Side-chain swaps in an antibody Fv against an anti-sigma factor antagonist

The target is an anti-sigma factor antagonist from Pseudomonadota, possibly a single domain of it: MMQVDVRDDAGIVLIEPTGDIDGKTAPDFQDQVLVRVQPGARIVLNLARVPFMSSAGLRSMLLIYREAKSRGAKVVLAQVNKDIRGSMSATGFLSFFVVCDSVQDGMREAGG

The starting binder is an antibody Fv: VH: QVQLLESGAELARPGASVKLSCKASGYTFTDLSMQWVRQRPGQGLEWIGAIHPEFGVPRYSQKFKGKATLTADTSSSTASMQLSSLASEDSAVYYCARMNKAMDYWGQGTSVTVSS VL: DIQMTQSPSSLSASLGGKVTITCKANQDVYEVLAWYQHKPGKGPRLLIYYATNLQSGISSRFSGSGSGRDYSFSISNLEPEDAATYYCLQHMSIPLTFGGGTKLEIK

Modelled complex:
């Protein structure tokens, strides 16, 4: 079970996982995010406490993107470290998301 | 119109280094990662690595770690690849390509020939 | 690493005909697969992205299908300009990997 903190802030759901997203944790991470991907949802996924994301994590990000697109939900990423950005950009997945340097910027982007 | 313009052919001695460049135009350079791919004579396409010009740490195929070094210069919209410690096996055509939904635009290729 | 097995390695076909090329992955790639045309002296050209989507400006004579590990690419109503080498690419996982290529000759 992966620690994932969730709160609602002004109609925007802030999701903050802690720890590596790998083959052991990605299914739980994915399930906890997907239950919040409701029609029209506005989500900030703050990766500040995620040091590493494996291929399983990248697969989870693809599925999150597809569900969000299908439901008209918006998922903004915040505080994605350079290692994870490298992996996501190499596969082309980074362009699915708006990526912000701060949660505050992420909240503004998701609310807009 | 999106265009990736690669630097000219290189002839090098074994043990030397070369730096290949890929100048992007027709889109915002910092939006998308740049990919590098090679083709050795009589062989298929091989992925070398990728770099996002602004935010990303370069990624490499394990085969090319220590061989290739990827950089990007946002002021000139140019991605570069340095190939070090050249050997005859490094003789190939090298392509840059941007990653959007796929590698949708490619450079024309740069030929590198390593000979004694 | 994901290995892409592309078949056949070469084929010949007649003008106006149809050909089909396949790529099989050794694990799921979730339709994150593209098809390219490559002619000597030029950079590869993207034909199909995400397994089934026709790239803008590409003839509808080109098509792609598949899911999971098994993908197919077809060219209908073959034209002389279709003589080229064709490659699939998976970009679901690093390292990105190409199929071995299929050289198409038009008789």
């Amino acid at each position: 079970m992966m620690q994932v903190d969730v709160r609602d802030d002004a109609g925007i759901v802030l999701i903050e996982p802690t720890g590596d997203i790998d083959g052991k944790t990605a299914p739980d991470f994915q399930d906890q995010v997907l239950v919040r991907v409701q029609p029209g949802a506005r989500i900030v996924l703050n990766l500040a406490r995620v040091p590493f994301m494996s291929s399983a994590g990248l697969r989870s990000m693809l599925l999150i993107y597809r569900e969000a697109k299908s439901r008209g939900a918006k998922v903004v990423l915040a505080q994605v470290n350079k290692d994870i950005r490298g992996s996501m950009s190499a596969t082309g997945f980074l362009s699915f998301f708006v990526v912000c340097d701060s949660v505050q910027d992420g909240m503004r982007e998701a609310g807009g | 119109q999106v265009q990736l313009l690669e630097s000219g052919a290189e002839l090098a001695r074994p043990g030397a280094s070369v730096k290949l460049s890929c100048k992007a135009s027709g889109y915002t350079f910092t939006d998308l990662s740049m990919q590098w791919v090679r083709q050795r004579p009589g062989q298929g396409l091989e992925w070398i690595g990728a770099i996002h010009p602004e935010f990303g740490v370069p990624r490499y195929s394990q085969k090319f770690k220590g061989k290739a070094t990827l950089t990007a210069d946002t002021s000139s919209s140019t991605a570069s690849m340095q190939l070090s410690s050249l050997a005859s096996e490094d003789s190939a055509v090298y392509y840059c390509a941007r990653m959007n939904k796929a590698m949708d635009y490619w450079g024309q290729g740069t030929s590198v020939t390593v000979s004694s | 690493d994901i290995q892409m097995t592309q078949s056949p390695s070469s084929l010949s076909a007649s003008l106006g005909g149809k050909v089909t090329i396949t790529c099989k992955a050794n694990q799921d790639v979730y339709e994150v697969l593209a098809w390219y045309q490559h002619k000597p002296g030029k950079g590869p050209r993207l034909l199909i992205y995400y397994a089934t989507n026709l790239q803008s400006g590409i003839s509808s004579r080109f098509s792609g299908s598949g899911s999971g590990r098994d993908y197919s690419f077809s060219i209908s109503n073959l034209e002389p300009e279709d003589a080229a080498t064709y490659y699939c690419l998976q970009h679901m996982s690093i390292p990105l990997t190409f199929g071995g290529g299929t050289k198409l000759e038009i008789k």

The site is mostly helical. VH faces the target from K82 to G92, while VL reaches target R59, R66, F93 and F96, among others. Numbering is sequential along each chain, and binder residues are marked VH or VL. All structures and binding effects here are predictions and may be mistaken. Each trial changes the template, meaning the best design so far.

Trial 1 is VL Y30L, in CDR-L1. The tyrosine lies against target R59, and its backbone hydrogen-bonds to target R66. With Y30L, predicted binding improves, and the swap enters the template. The leucine keeps these contacts and also reaches target L62 and L63, probably fitting that nonpolar patch better than a flat ring with a polar tip. VL D28 also gains a salt bridge to target R59.

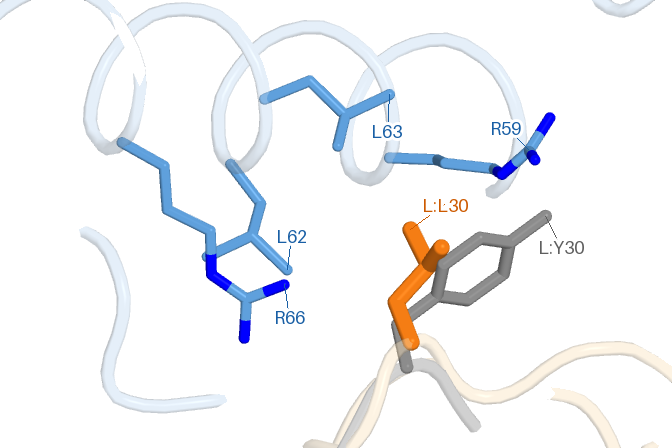
VL Y30L beside target R59, L62, L63 and R66, with the old side chain gray, the new one orange and the target blue. In every panel, a dashed line is a polar contact in that particular model; some don't hold up in repeat predictions, and the text doesn't count them.

Trial 2 is VH M99T, in CDR-H3, where the methionine rests on target G92. The predicted verdict on M99T is a loss, so methionine stays. Threonine only grazes target S89 and G92. Glycine has no side chain to meet its partner halfway, so the binder likely has to supply the reach.

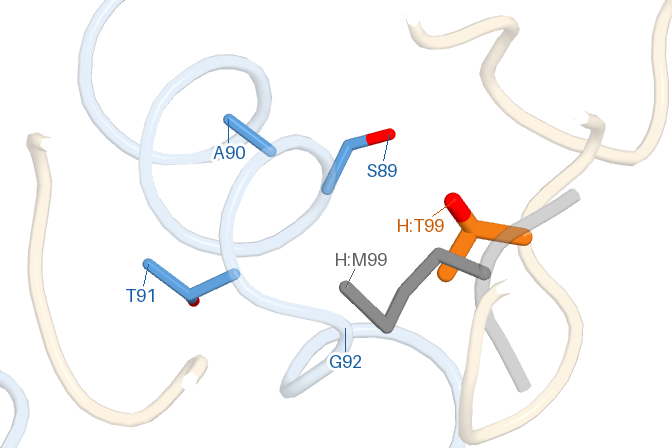
VH M99T with target S89, A90, T91 and G92.

Trial 3 combines VL S93R and VL L96I in CDR-L3. The serine hydrogen-bonds to target S55, and the leucine just brushes target A90. Under these swaps, predicted affinity drops sharply, and both are discarded. The variant cannot be placed reliably on the target, so there are no new contacts to read. A long, positive arginine near target R59 may be unwelcome, but neither swap is tested alone.

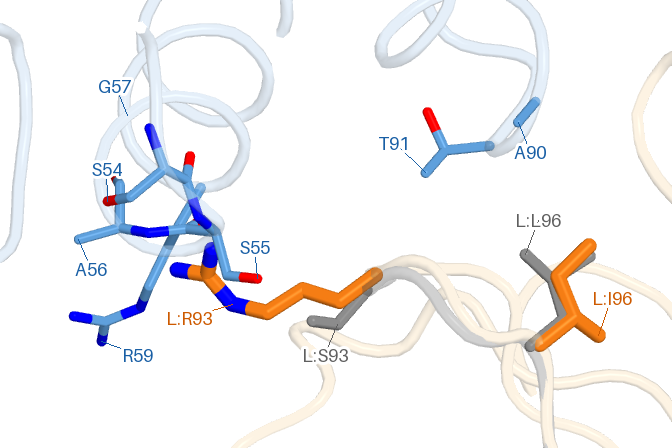
VL S93R and L96I overlaid on the template's pose, near target S55, R59, A90 and T91.

Trial 4 combines VH H52D, in CDR-H2, with VL S93N. The histidine sits against target S89, and the serine hydrogen-bonds to target S55. Judged against the template, this variant's predicted hold is firmer, and both swaps are carried forward. The aspartate still touches target S89 and forms a salt bridge with target R85, which VH E54 now also contacts. The asparagine rests on target S55 and hydrogen-bonds to target R59, while VL D28 loses its salt bridge. Each new side chain plausibly suits the arginine it meets, but the credit belongs to the pair.

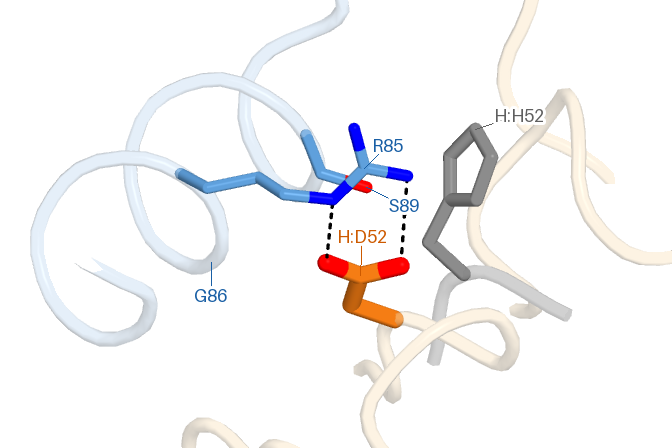
VH H52D with target R85, G86 and S89.

Trial 5 combines VL D28M and VL N93Y. Both old residues hydrogen-bond to target R59, the aspartate through its backbone, and the asparagine also touches target S55. In the presence of these swaps, modelled binding appears greatly diminished, and neither is kept. The methionine has no lasting contact, the tyrosine keeps only target S55, and VH D52 slips off target S89. Stripping polar partners from target R59 is a likely cause, though the swaps' shares are unknown.

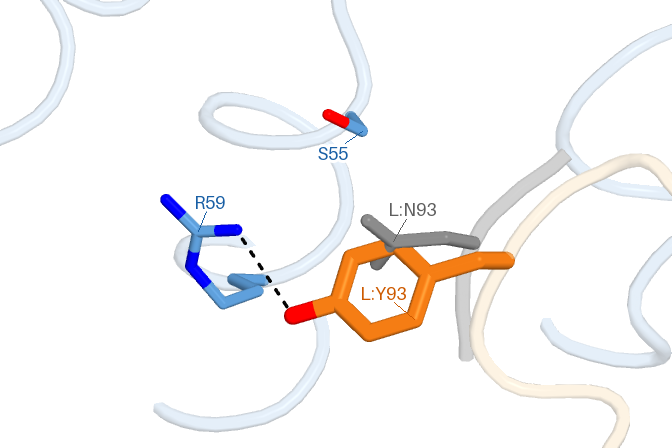
VL N93Y with target S55 and R59.

Trial 6 is VH D52E. The aspartate touches target S89 and pairs with target R85. For D52E, the model expects binding to hold, so the template is unchanged. Glutamate keeps the salt bridge and the serine contact. VH E54 trades its packing on target R85 for a salt bridge, and VH V57 reaches target G86. Charge seems to matter more here than exact length.

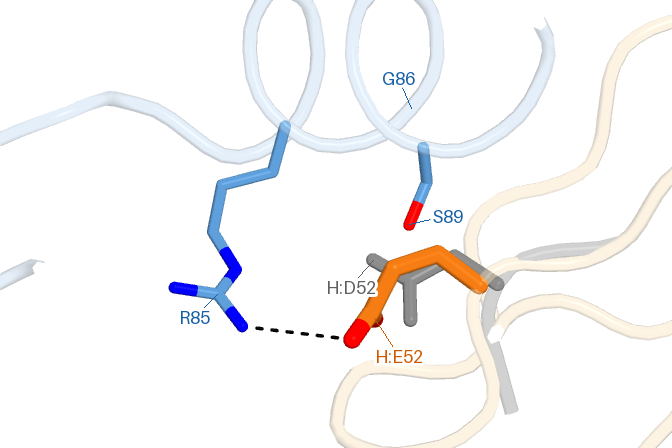
VH D52E with target R85, G86 and S89.

Trial 7 is VH N100S, in CDR-H3, where the asparagine only skims target G92. With N100S, predicted binding holds steady, and the swap is set aside. Serine makes the same faint contact, so there is probably little here to lose.

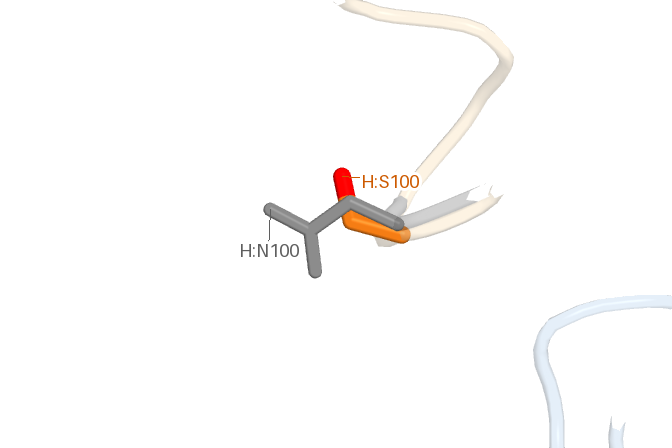
VH N100S, with no target residue close enough to draw.

Trial 8 is VH T30P, in CDR-H1, where the threonine grazes target R85. The computed verdict is neutral, and threonine stays. Proline grazes the same arginine, and this edge position apparently tolerates its rigidity. VL N93 loses its hydrogen bond to target R59, which suggests that bond is not essential on its own.

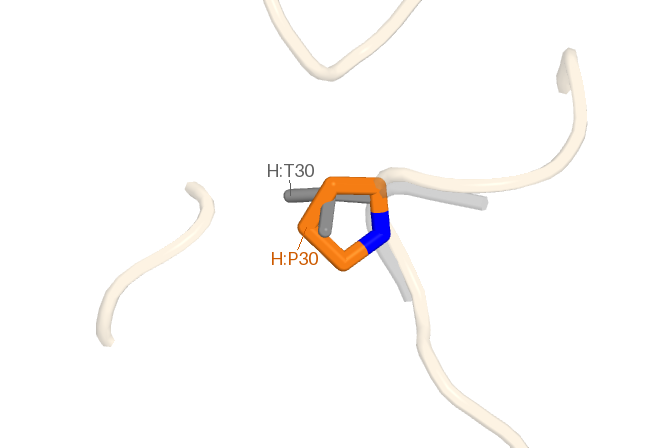
VH T30P, with no target residue within drawing range.

Trial 9 combines VH N100V and VL L96F. The old residues make only glancing contact, with target G92 and A90 respectively. Under these swaps, predicted affinity does not move appreciably, and neither is adopted. Valine remains marginal, while phenylalanine presses on target A90 and T91, and the VL I94 backbone hydrogen-bonds to target S55. However, VH S33 loses its hydrogen bond to target S89, VH A50 leaves target A90, and VH D52 no longer packs against target R85. The gains and losses may cancel.

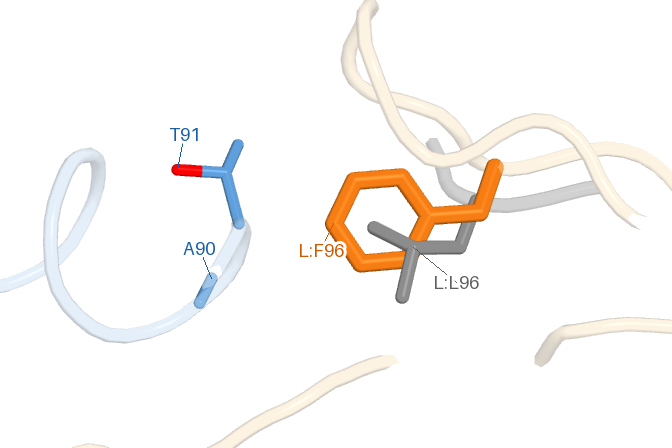
VL L96F with target A90 and T91.

Trial 10 is VL I94L, in CDR-L3. The isoleucine lies across target S87, A90 and T91. Judged against the template, the variant's predicted hold is neither firmer nor looser, so isoleucine remains. Leucine covers the same residues and adds a backbone hydrogen bond to target S55. Either isomer seems to fill this space adequately.

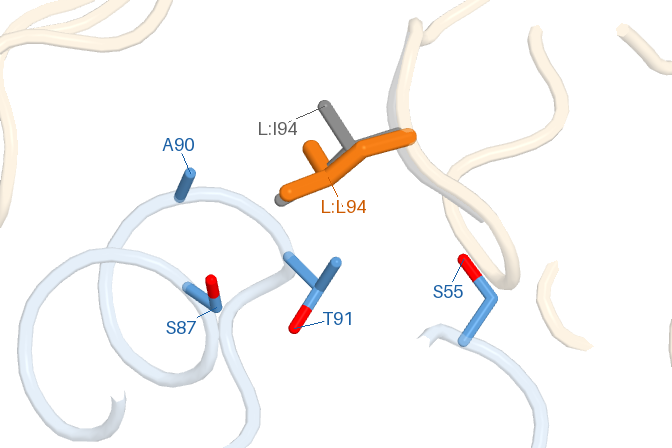
VL I94L with target S55, S87, A90 and T91.

Trial 11 combines VL V29I with VL I94L. The valine, in CDR-L1, has no stable target contact, and the isoleucine covers target S87, A90 and T91. In the presence of both swaps, computed binding appears unaffected, and the template stands. VL I29 stays off the target and the leucine packs as before, without the bond to target S55. VL N93 loses its bond to target R59. Preserved packing probably explains the even result.

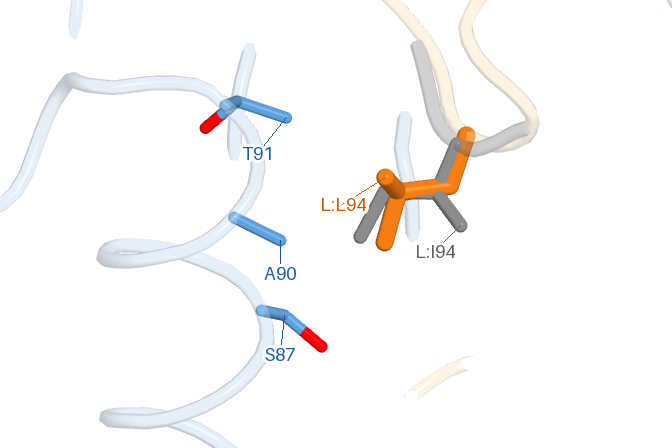
VL I94L with target S87, A90 and T91.

Trial 12 is VL M92H, in CDR-L3. The methionine nestles against target L58, R59 and F93. For M92H, the model expects binding to fall steeply, and methionine is retained. Histidine touches only target R59, while VH D52 leaves target S89 and VL N93 loses its hydrogen bond. A stiff, polar ring is probably a poor substitute for a flexible, nonpolar chain between a leucine and a phenylalanine.

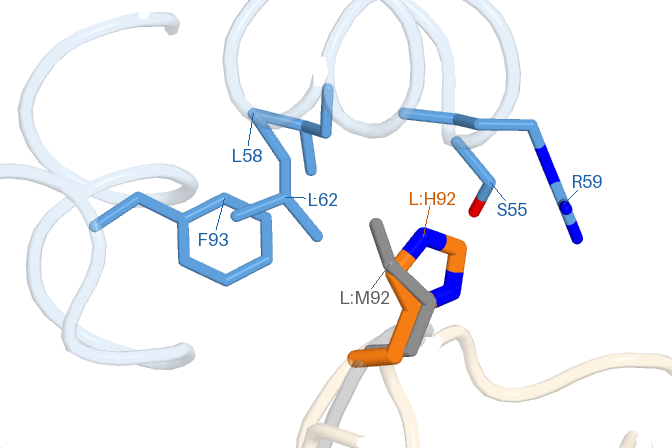
VL M92H with target S55, L58, R59, L62 and F93.

Trial 13 combines VL D28K and VL L30I. The aspartate's backbone bonds to target R59, and the leucine touches target R59 and L62, with a backbone bond to target R66. With these swaps, predicted binding weakens greatly, and both are dropped. Neither new residue stays on the target, and VL M92, VL I94 and VH D52 lose contact with target L58, A90 and S89 respectively. Lysine may repel target R59, or isoleucine's branch near the backbone may fit badly; this trial cannot separate the two.

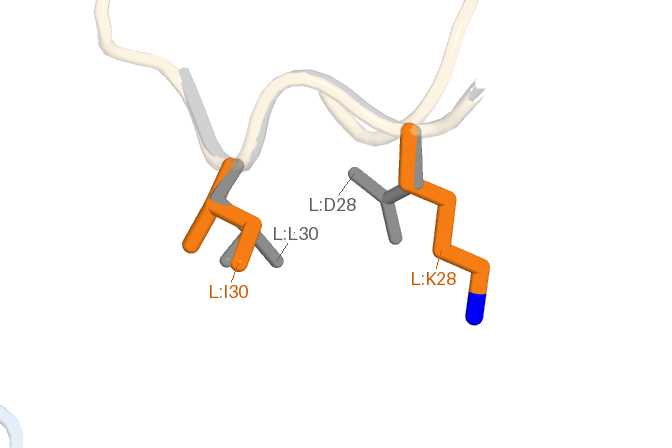
VL L30I and D28K, with the old binder overlaid on the new pose and no target residue close enough to draw.

Trial 14 is VL L30M, replacing the leucine that meets target R59, L62 and R66. The predicted verdict is neutral, and leucine stays. Methionine preserves those contacts and reaches target L63. Like leucine, it is nonpolar and unbranched near the backbone, which may be what this patch favors.

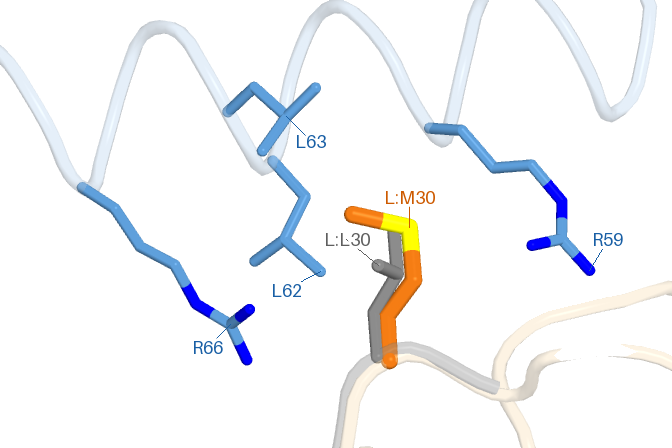
VL L30M with target R59, L62, L63 and R66.

Trial 15 is VL D28Y, at the aspartate whose backbone bonds to target R59. Under D28Y, predicted affinity moves downward, so aspartate is kept. The backbone bond survives, although VH D52 leaves target S89. Local contacts do not explain the loss. The negative charge may attract target R59 even without a salt bridge, which would also fit the methionine and lysine variants.

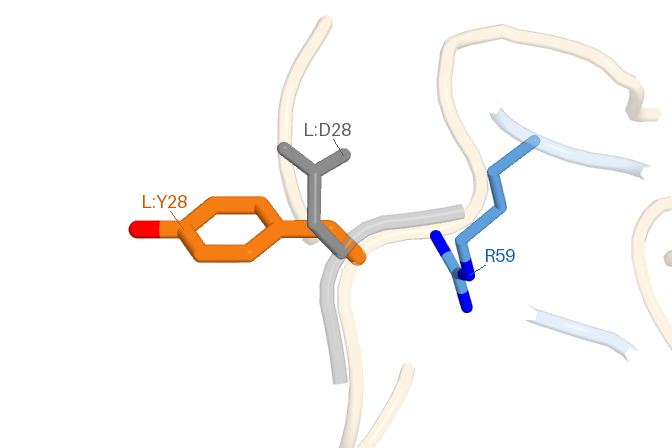
VL D28Y with target R59.

Trial 16 combines VH T30S and VH D52F. The threonine grazes target R85, while the aspartate forms a salt bridge with it and touches target S89. Judged against the template, the predicted hold is looser, and neither swap survives. Serine makes no lasting contact. Phenylalanine lies on target S89 and L94, but the salt bridge is gone and VH E54 also leaves target R85. The missing charge is the likelier cause, though it is not isolated here.

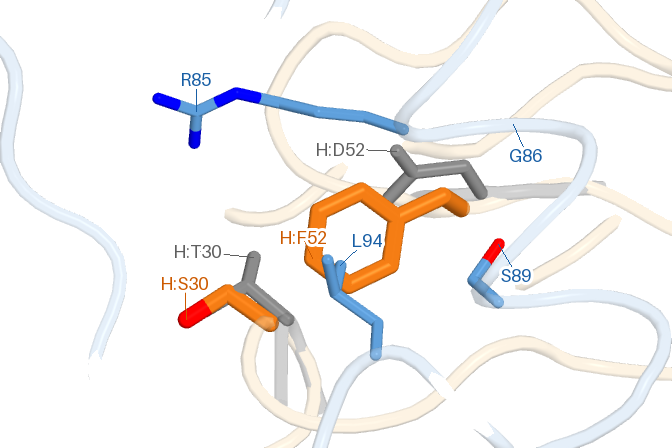
VH D52F and T30S with target R85, G86, S89 and L94.

Trial 17 combines VH M103I, in CDR-H3, with VL V29I. Neither old residue has a steady contact with the target. In the presence of these swaps, modelled binding appears essentially unchanged, and the template stands. Both isoleucines also stay clear of the target. VH D52 leaves target S89, VL M92 leaves target L58, and VL N93 loses its bond to target R59, so those losses alone need not signal weaker predicted binding.

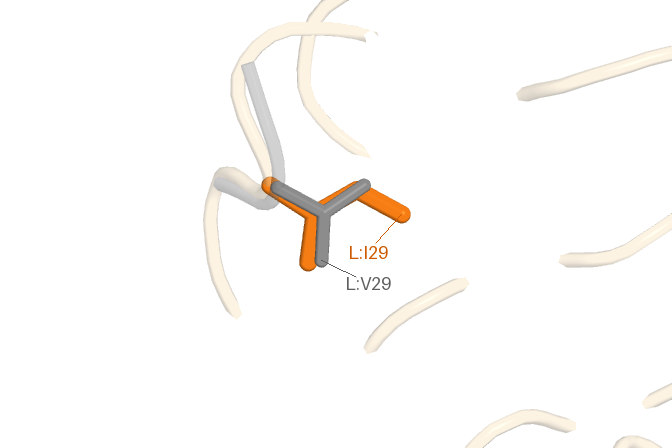
VL V29I, with no target residue near enough to draw.

Trial 18 is VH D52I, replacing the aspartate that touches target S89 and pairs with target R85. For D52I, the model expects binding to fall sharply, and aspartate stays. No trustworthy bound arrangement emerges. Isoleucine cannot form the salt bridge, but the starting histidine has none either, so a branched, nonpolar side chain may also fit this polar spot poorly.

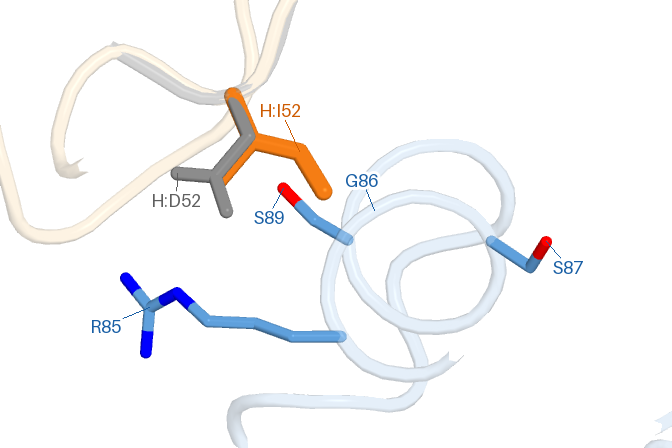
VH D52I overlaid on the template's pose, near target R85, G86, S87 and S89.

The best design carries VL Y30L, VH H52D and VL S93N. It has a confidently modelled interface and is predicted to bind far better than the start: VH: QVQLLESGAELARPGASVKLSCKASGYTFTDLSMQWVRQRPGQGLEWIGAIDPEFGVPRYSQKFKGKATLTADTSSSTASMQLSSLASEDSAVYYCARMNKAMDYWGQGTSVTVSS VL: DIQMTQSPSSLSASLGGKVTITCKANQDVLEVLAWYQHKPGKGPRLLIYYATNLQSGISSRFSGSGSGRDYSFSISNLEPEDAATYYCLQHMNIPLTFGGGTKLEIK

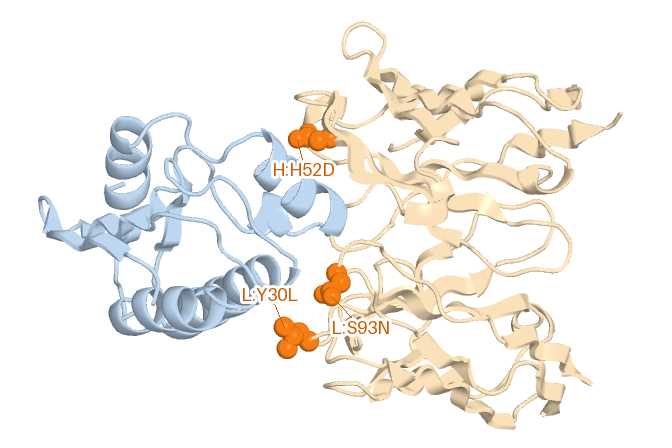
The final complex, with the target pale blue, the binder pale orange and side chains that differ from the start as orange spheres.

Against this target, the predictions favor acidic or polar side chains near its arginines. VH position 52 does best with aspartate or glutamate facing target R85. Near target R59, the favored design has aspartate at VL 28 and asparagine at VL 93, though asparagine is never tested alone.

On the nonpolar surfaces, the predictions favor leucine or methionine at VL 30 against target L62, methionine at VL 92 against target L58 and F93, isoleucine or leucine at VL 94 over target A90 and T91, and methionine at VH 99 reaching target G92. The modelled interface also includes hydrogen bonds from VH S33, VH Q35, VH R59 and VL H91, and packing by VL V32 and Y50 on target F93 and F96, all untested by swaps.

The predictions argue against nonpolar residues at VH 52, removing the acid at VL 28, histidine at VL 92 and threonine at VH 99. Positive or bulky residues at VL 93 are suspect, though seen only in paired swaps. The changes tried at VH 30, 100 and 103 and VL 29, on or beyond the rim of the site, bring no predicted gain.